Client: My target is a DinB-like domain-containing protein from Planctomycetia, and I have a 75-residue minibinder. How does it sit?

Target sequence: MSDSANLQMAIDQITAARRYTKTLLEDIDQNDWFRQPVAGINHVAWQIGHLAMAQYGLVLFRQRGRKLEDTELMSSAFRKKFSRGTTPNQDPDFYPMIEEIHDVFERVYRQSMEELATYPLEQLNDPVEDPYAAYPTKLGCLIFCAHHEMLHAGQVGMLRRLLGSDPIR

Starting binder: VDDDEVDRLFVEYVRNGLNEKDLDKVRKAIDESDSENVDELYELLDSVSSSGDFSEEAVDEAIRKIQHILFLDDF

Consultant: Every structure and binding effect here is a computer prediction, not a measurement. The binder uses its first helix, fourth helix and C-terminal tail. Its acidic D3, D4, D73 and D74 pair with the target's basic R66, R79, K80 and R84. Its Q67, F71 and L72 gather around target F61, and its terminal F75 occupies a largely nonpolar pocket.

Client: The first candidate has R64K, D73E and F75K. Binder R64 pairs with target E129, D73 meets target M53 and R79, and F75 lies against target M53, A54, G57, L58 and H148. True or false: it is predicted to bind less well than the starting baseline.

Consultant: True, far less well, and no reliable pose emerges. Putting lysine's charge in that pocket is a plausible cause, though three mutations share the result.

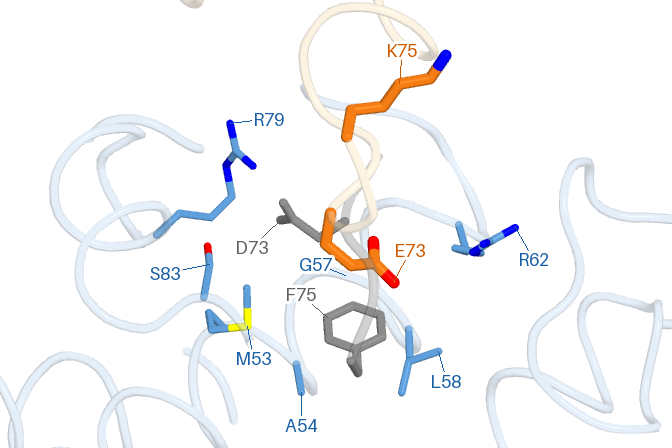
F75K and D73E laid onto the baseline pose, with old side chains gray, new ones orange, and target residues including M53, L58 and R79 blue. Here and below, any dashes link polar atoms that lie close in one sampled model; the text counts only contacts that most of the models share.

Client: Describe how F75M alone, replacing that pocket phenylalanine, compares with the baseline.

Consultant: It is predicted to bind more tightly and becomes the baseline. M75 rests against target A54, G57, L58 and Y132, and its backbone hydrogen-bonds to H50 and Y132. Binder D73 and D74 gain hydrogen bonds to target S83 and R84, while binder H68 loses target E129 and D130. A slimmer nonpolar side chain probably lets the tail settle better.

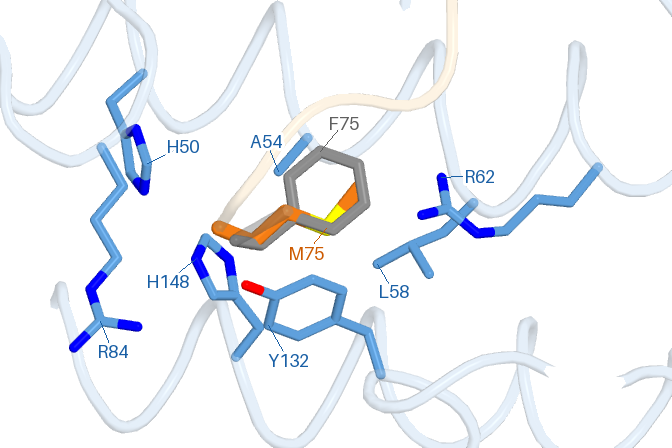
F75M with target H50, A54, L58 and Y132.

Client: State whether M75E is favourable or unfavourable, replacing the methionine that touches target A54, G57, L58 and Y132.

Consultant: Unfavourable in the prediction. E75 still touches target A54 and L58 and forms a salt bridge with R62, but the backbone bonds to H50 and Y132 disappear. The new charge pair apparently cannot repay the poorer pocket fit.

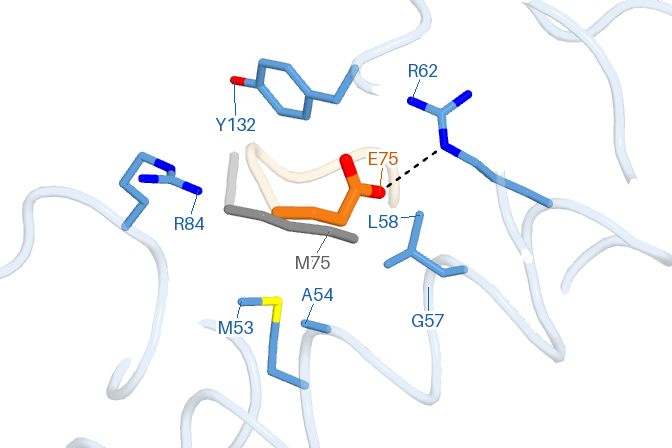
M75E with target A54, L58 and R62.

Client: Take L72G, D73P and M75F. Binder L72 leans on target F61 and R62, D73 contacts target M53, R79 and S83, and M75 fills the pocket. True or false: predicted binding falls below the baseline.

Consultant: True, it is weaker. G72 makes only a backbone hydrogen bond to target R62, P73 has no lasting contact, and F75 moves toward target Y56, F61 and R79. Glycine and proline both alter backbone preferences, so the tail may be reshaped.

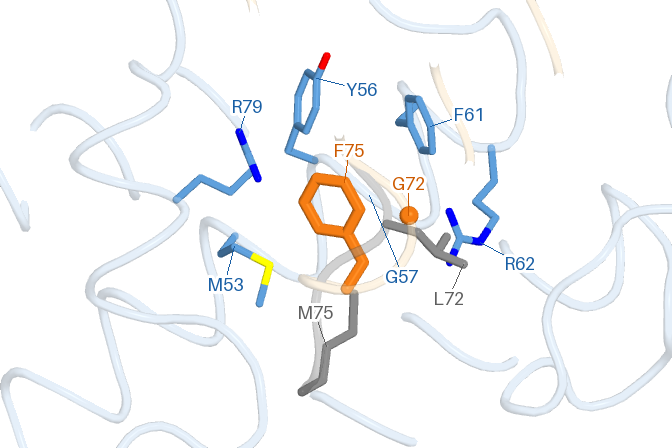
M75F and L72G, with the old binder laid onto the new pose, beside target Y56, F61, R62 and R79.

Client: Describe how D7Y, H68R and M75I together compare. Binder D7 has no stable contact, H68 grazes target F61, and M75 sits by target A54, L58 and Y132.

Consultant: This candidate is expected to bind more tightly, and all three carry forward. Binder Y7 and its neighbour R8 now lie against target L68, while binder R68 only brushes the surface. I75 touches target A54, L58, R62, Y132, F144 and H148. Broader nonpolar contact at both ends probably helps, though no mutation is isolated.

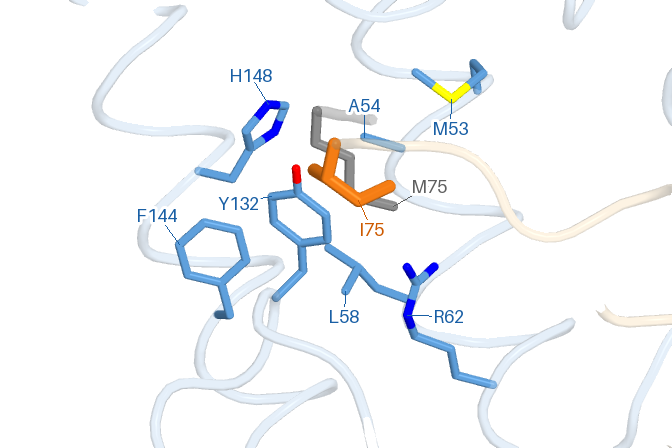
M75I with target A54, L58, Y132, F144 and H148.

Client: State whether D4E, F71Y and I75M are favourable together. Binder D4 bonds to target R66 and S76, F71 rests on target F61, R66 and R79, and I75 holds the pocket.

Consultant: Strongly unfavourable, by prediction. E4 keeps both bonds, but Y71 leaves target R79, M75 gives up target R62, F144 and H148, and binder R8 slips off target L68. These modest changes do not fully explain so large a drop.

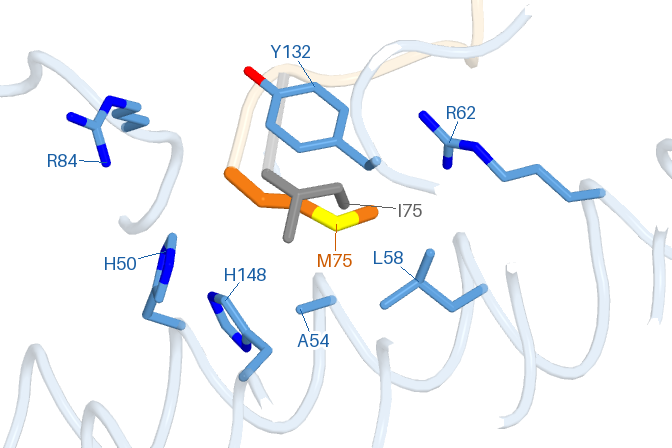
I75M with target H50, L58, Y132 and H148.

Client: Consider F71L, L72F and I75R. Binder F71 and L72 both touch target F61, and I75 is in the pocket. True or false: this candidate is predicted to bind less well than the baseline.

Consultant: True, much less well. L71 only skims target R79, while F72 stays on F61. R75 keeps target Y132 but sits near the equally positive R62. Repulsion and the lost ring at 71 could both contribute.

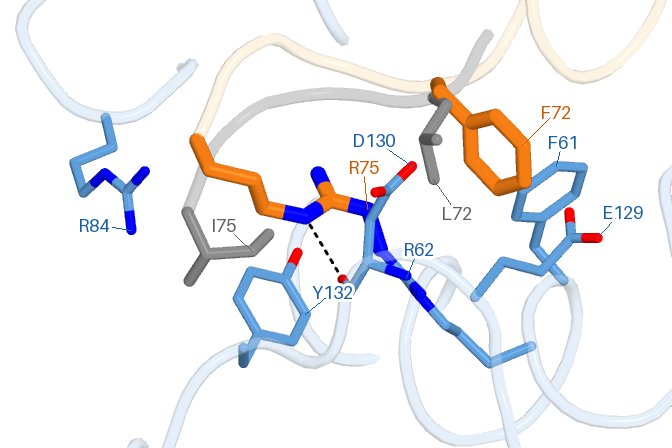
I75R and L72F, with the old binder laid onto the new pose, beside target F61, R62 and Y132.

Client: Describe how L18K compares. Binder L18 is in a loop with no persistent target contact.

Consultant: Its predicted binding is about the same, so the baseline stands. K18 makes no contact either, which probably explains the indifference.

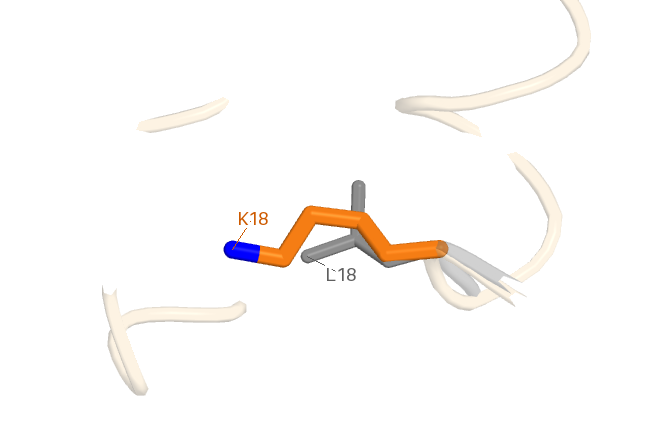
L18K, with no target residue near enough to draw.

Client: State whether D4H, F71K, D73W and I75T are favourable. Binder D4 pairs with target R66, F71 covers target F61, D73 contacts target M53, R62 and R79, and I75 fills the pocket.

Consultant: They are predicted to be very unfavourable, with no dependable pose. Two acids facing arginines vanish and two nonpolar side chains turn polar, so there are several likely causes.

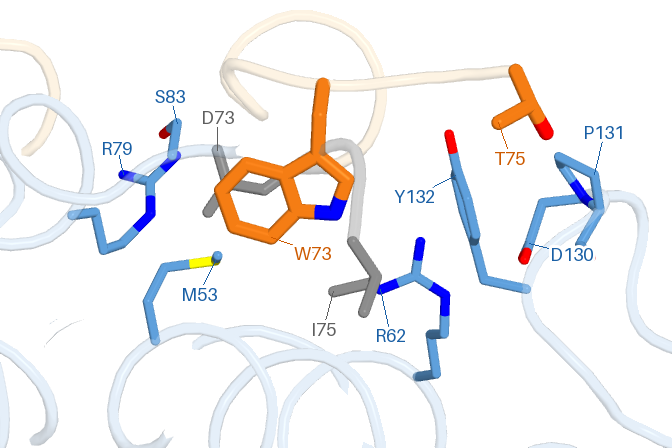
D73W and I75T laid onto the baseline pose, with target M53, R62, R79 and Y132.

Client: Now R68Y, D73L and I75W. Binder R68 brushes target F61 and E129, D73 pairs with target R79, and I75 nestles by target A54 and L58. True or false: predicted binding is weaker than the baseline's.

Consultant: True, far weaker, and the placement is uncertain. Tryptophan may crowd the pocket, and leucine cannot replace a salt bridge, but their effects are not separable.

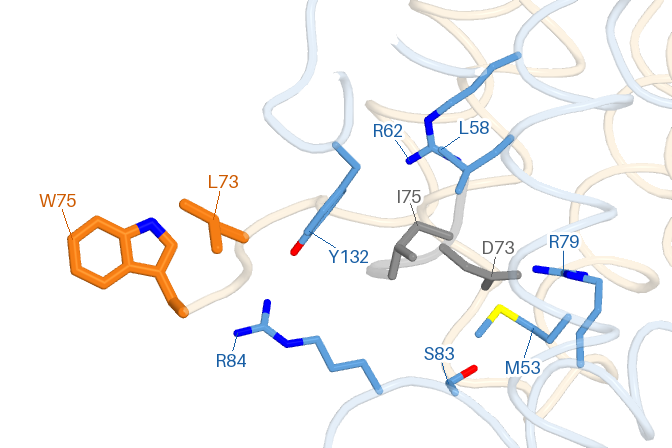
I75W and D73L laid onto the baseline pose, with target M53, L58, R79 and Y132.

Client: Describe how D4L compares. Binder D4 makes a salt bridge with target R66 and a hydrogen bond with S76.

Consultant: It is modelled as binding much more weakly. L4 merely rests against target R66, and binder Y7 and R8 both lose target L68. The aspartate seems to position the first helix.

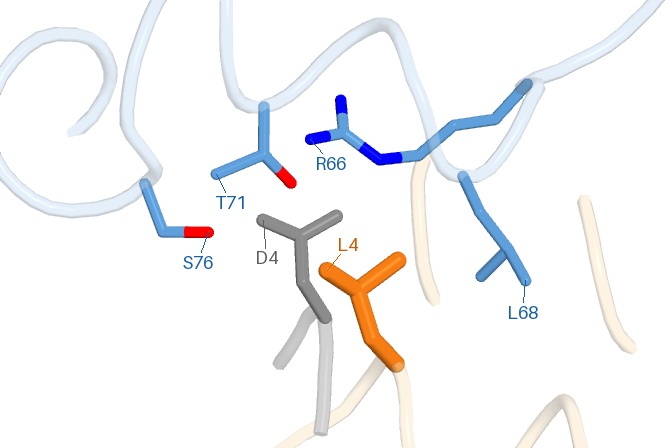
D4L with target R66, L68, T71 and S76.

Client: State whether N37D, E43S, F71Y and L72K are favourable. Binder N37 and E43 make no regular contact, F71 touches target F61, R66 and R79, and L72 touches F61.

Consultant: Favourable in the prediction, and all four enter the baseline. Y71 lies against target F61, R66 and S76 and hydrogen-bonds to R66, while the K72 backbone bonds to target R79. Binder D3 gains bonds to target S76 and R79. D37 and S43 stay out of contact. The added polar bonds may explain the gain, but F71Y also appeared in a much poorer candidate, so tyrosine cannot take sole credit.

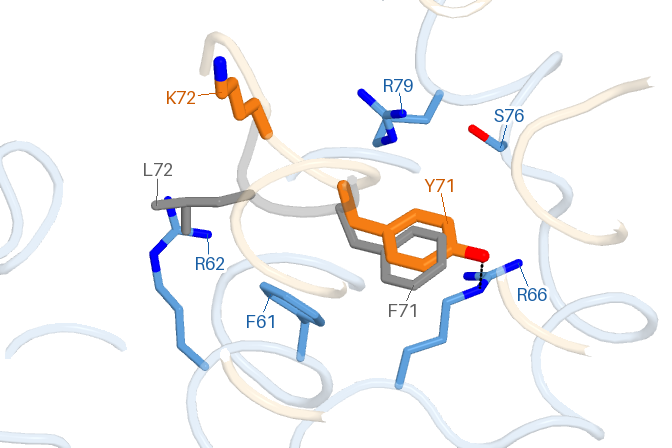
F71Y and L72K with target F61, R66, S76 and R79.

Client: Take D4N. Binder D4 now pairs with target R66, touches target T71 and bonds to the backbone of S76. True or false: it is predicted to bind less well than the baseline.

Consultant: True, by a wide margin. N4 hydrogen-bonds to target R66 and T71, but the salt bridge is gone. Binder D3 also loses its pairing with target R79, and binder Y71 its bond to R66. Asparagine has nearly aspartate's shape, so charge seems important here.

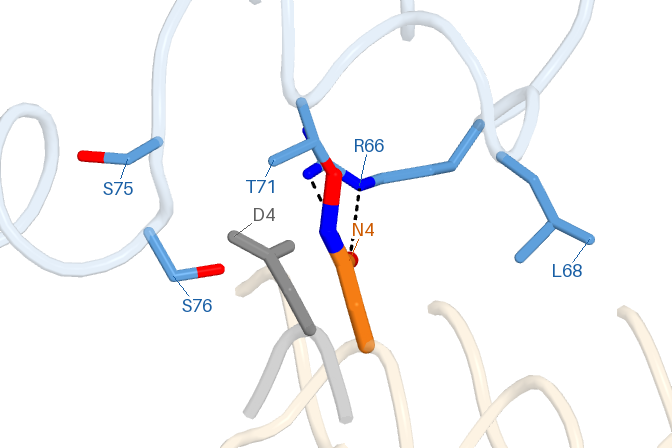
D4N with target R66, T71 and S76.

Client: Describe how I75Y compares. Binder I75 touches target M53, A54, L58, Y132 and H148, and its backbone bonds to R84 and Y132.

Consultant: It is expected to bind more weakly. Y75 keeps those pocket neighbours and adds target G57, but loses both backbone bonds. Binder K72 and D73 also let go of target R79 and R62, respectively. The ring probably fits only by displacing the tail.

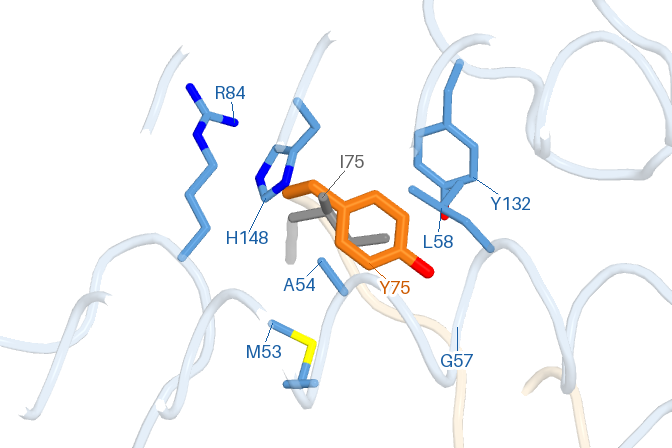
I75Y with target M53, L58, R84 and Y132.

Client: State whether R8E, V11M and Q67Y are favourable. Binder R8 and V11 rest on target L68, while Q67 touches target F61, G65 and R66 and bonds to the R66 backbone.

Consultant: Highly unfavourable, as computed. E8 and M11 leave target L68, and Y67 retains F61 and R66 without the hydrogen bond. The binder shifts, with its D39 pairing with target R66 and its D3 losing target S76, R79 and K80. The original trio probably helps set the orientation.

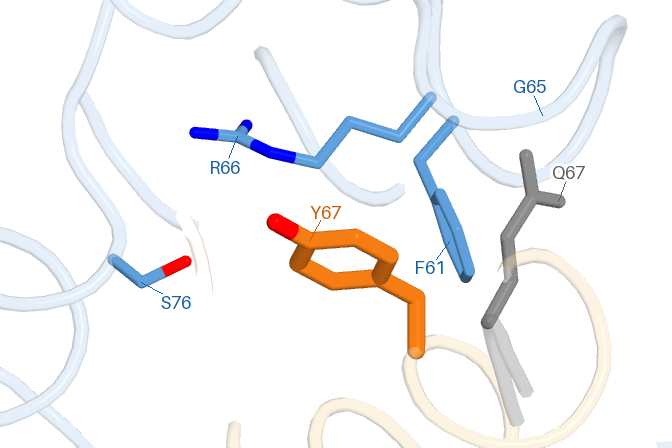
Q67Y with target F61, G65, R66 and S76.

Client: Consider D73V, where binder D73 currently pairs with target R62. True or false: predicted binding drops below the baseline.

Consultant: True, it drops sharply. V73 touches target M53 but cannot form the salt bridge, and binder Y71 loses target S76. With arginines nearby, a small nonpolar contact seems a poor substitute for an acid.

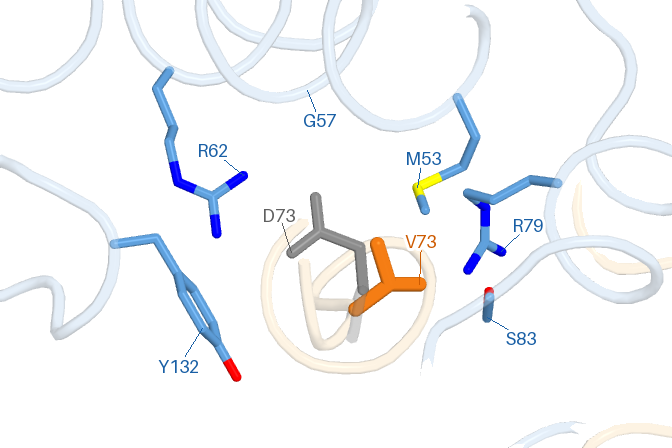
D73V with target M53, R62 and R79.

Client: Which design comes out best overall?

Consultant: The one carrying D7Y, N37D, E43S, H68R, F71Y, L72K and F75I. It is predicted to bind far better than the start, with a confidently modelled interface.

Final binder: VDDDEVYRLFVEYVRNGLNEKDLDKVRKAIDESDSEDVDELYSLLDSVSSSGDFSEEAVDEAIRKIQRILYKDDI

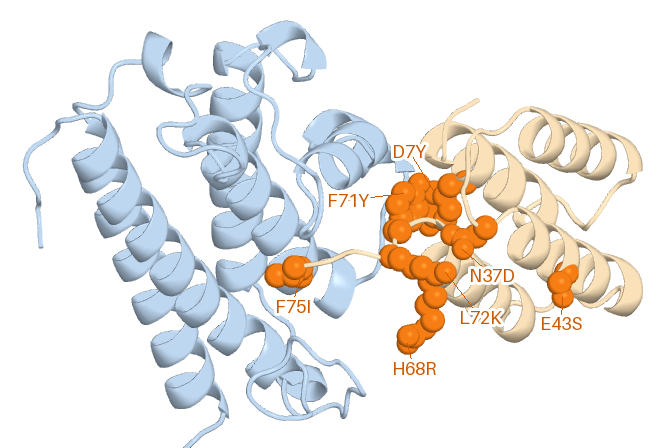
The whole final complex, target pale blue and binder pale orange, with side chains that differ from the start as orange spheres.

Client: So what does this target want from a binder?

Consultant: The predictions favour acids facing its basic residues, especially aspartate at binder position 4 for target R66 and at 73 for target R62 or R79. Binder D3 adds pairings with target R79 and K80. At 75 they favour a medium-sized nonpolar side chain, isoleucine or methionine, which fills the pocket by target A54, L58 and Y132 while leaving the backbone free to hydrogen-bond.

With evidence only from combined mutations, they also favour an aromatic ring at binder 71 and glutamine at 67 against target F61 and R66, plus binder Y7, R8 and V11 around target L68. They argue against removing the charge at 4 or 73, and against charged side chains or bulky rings at 75.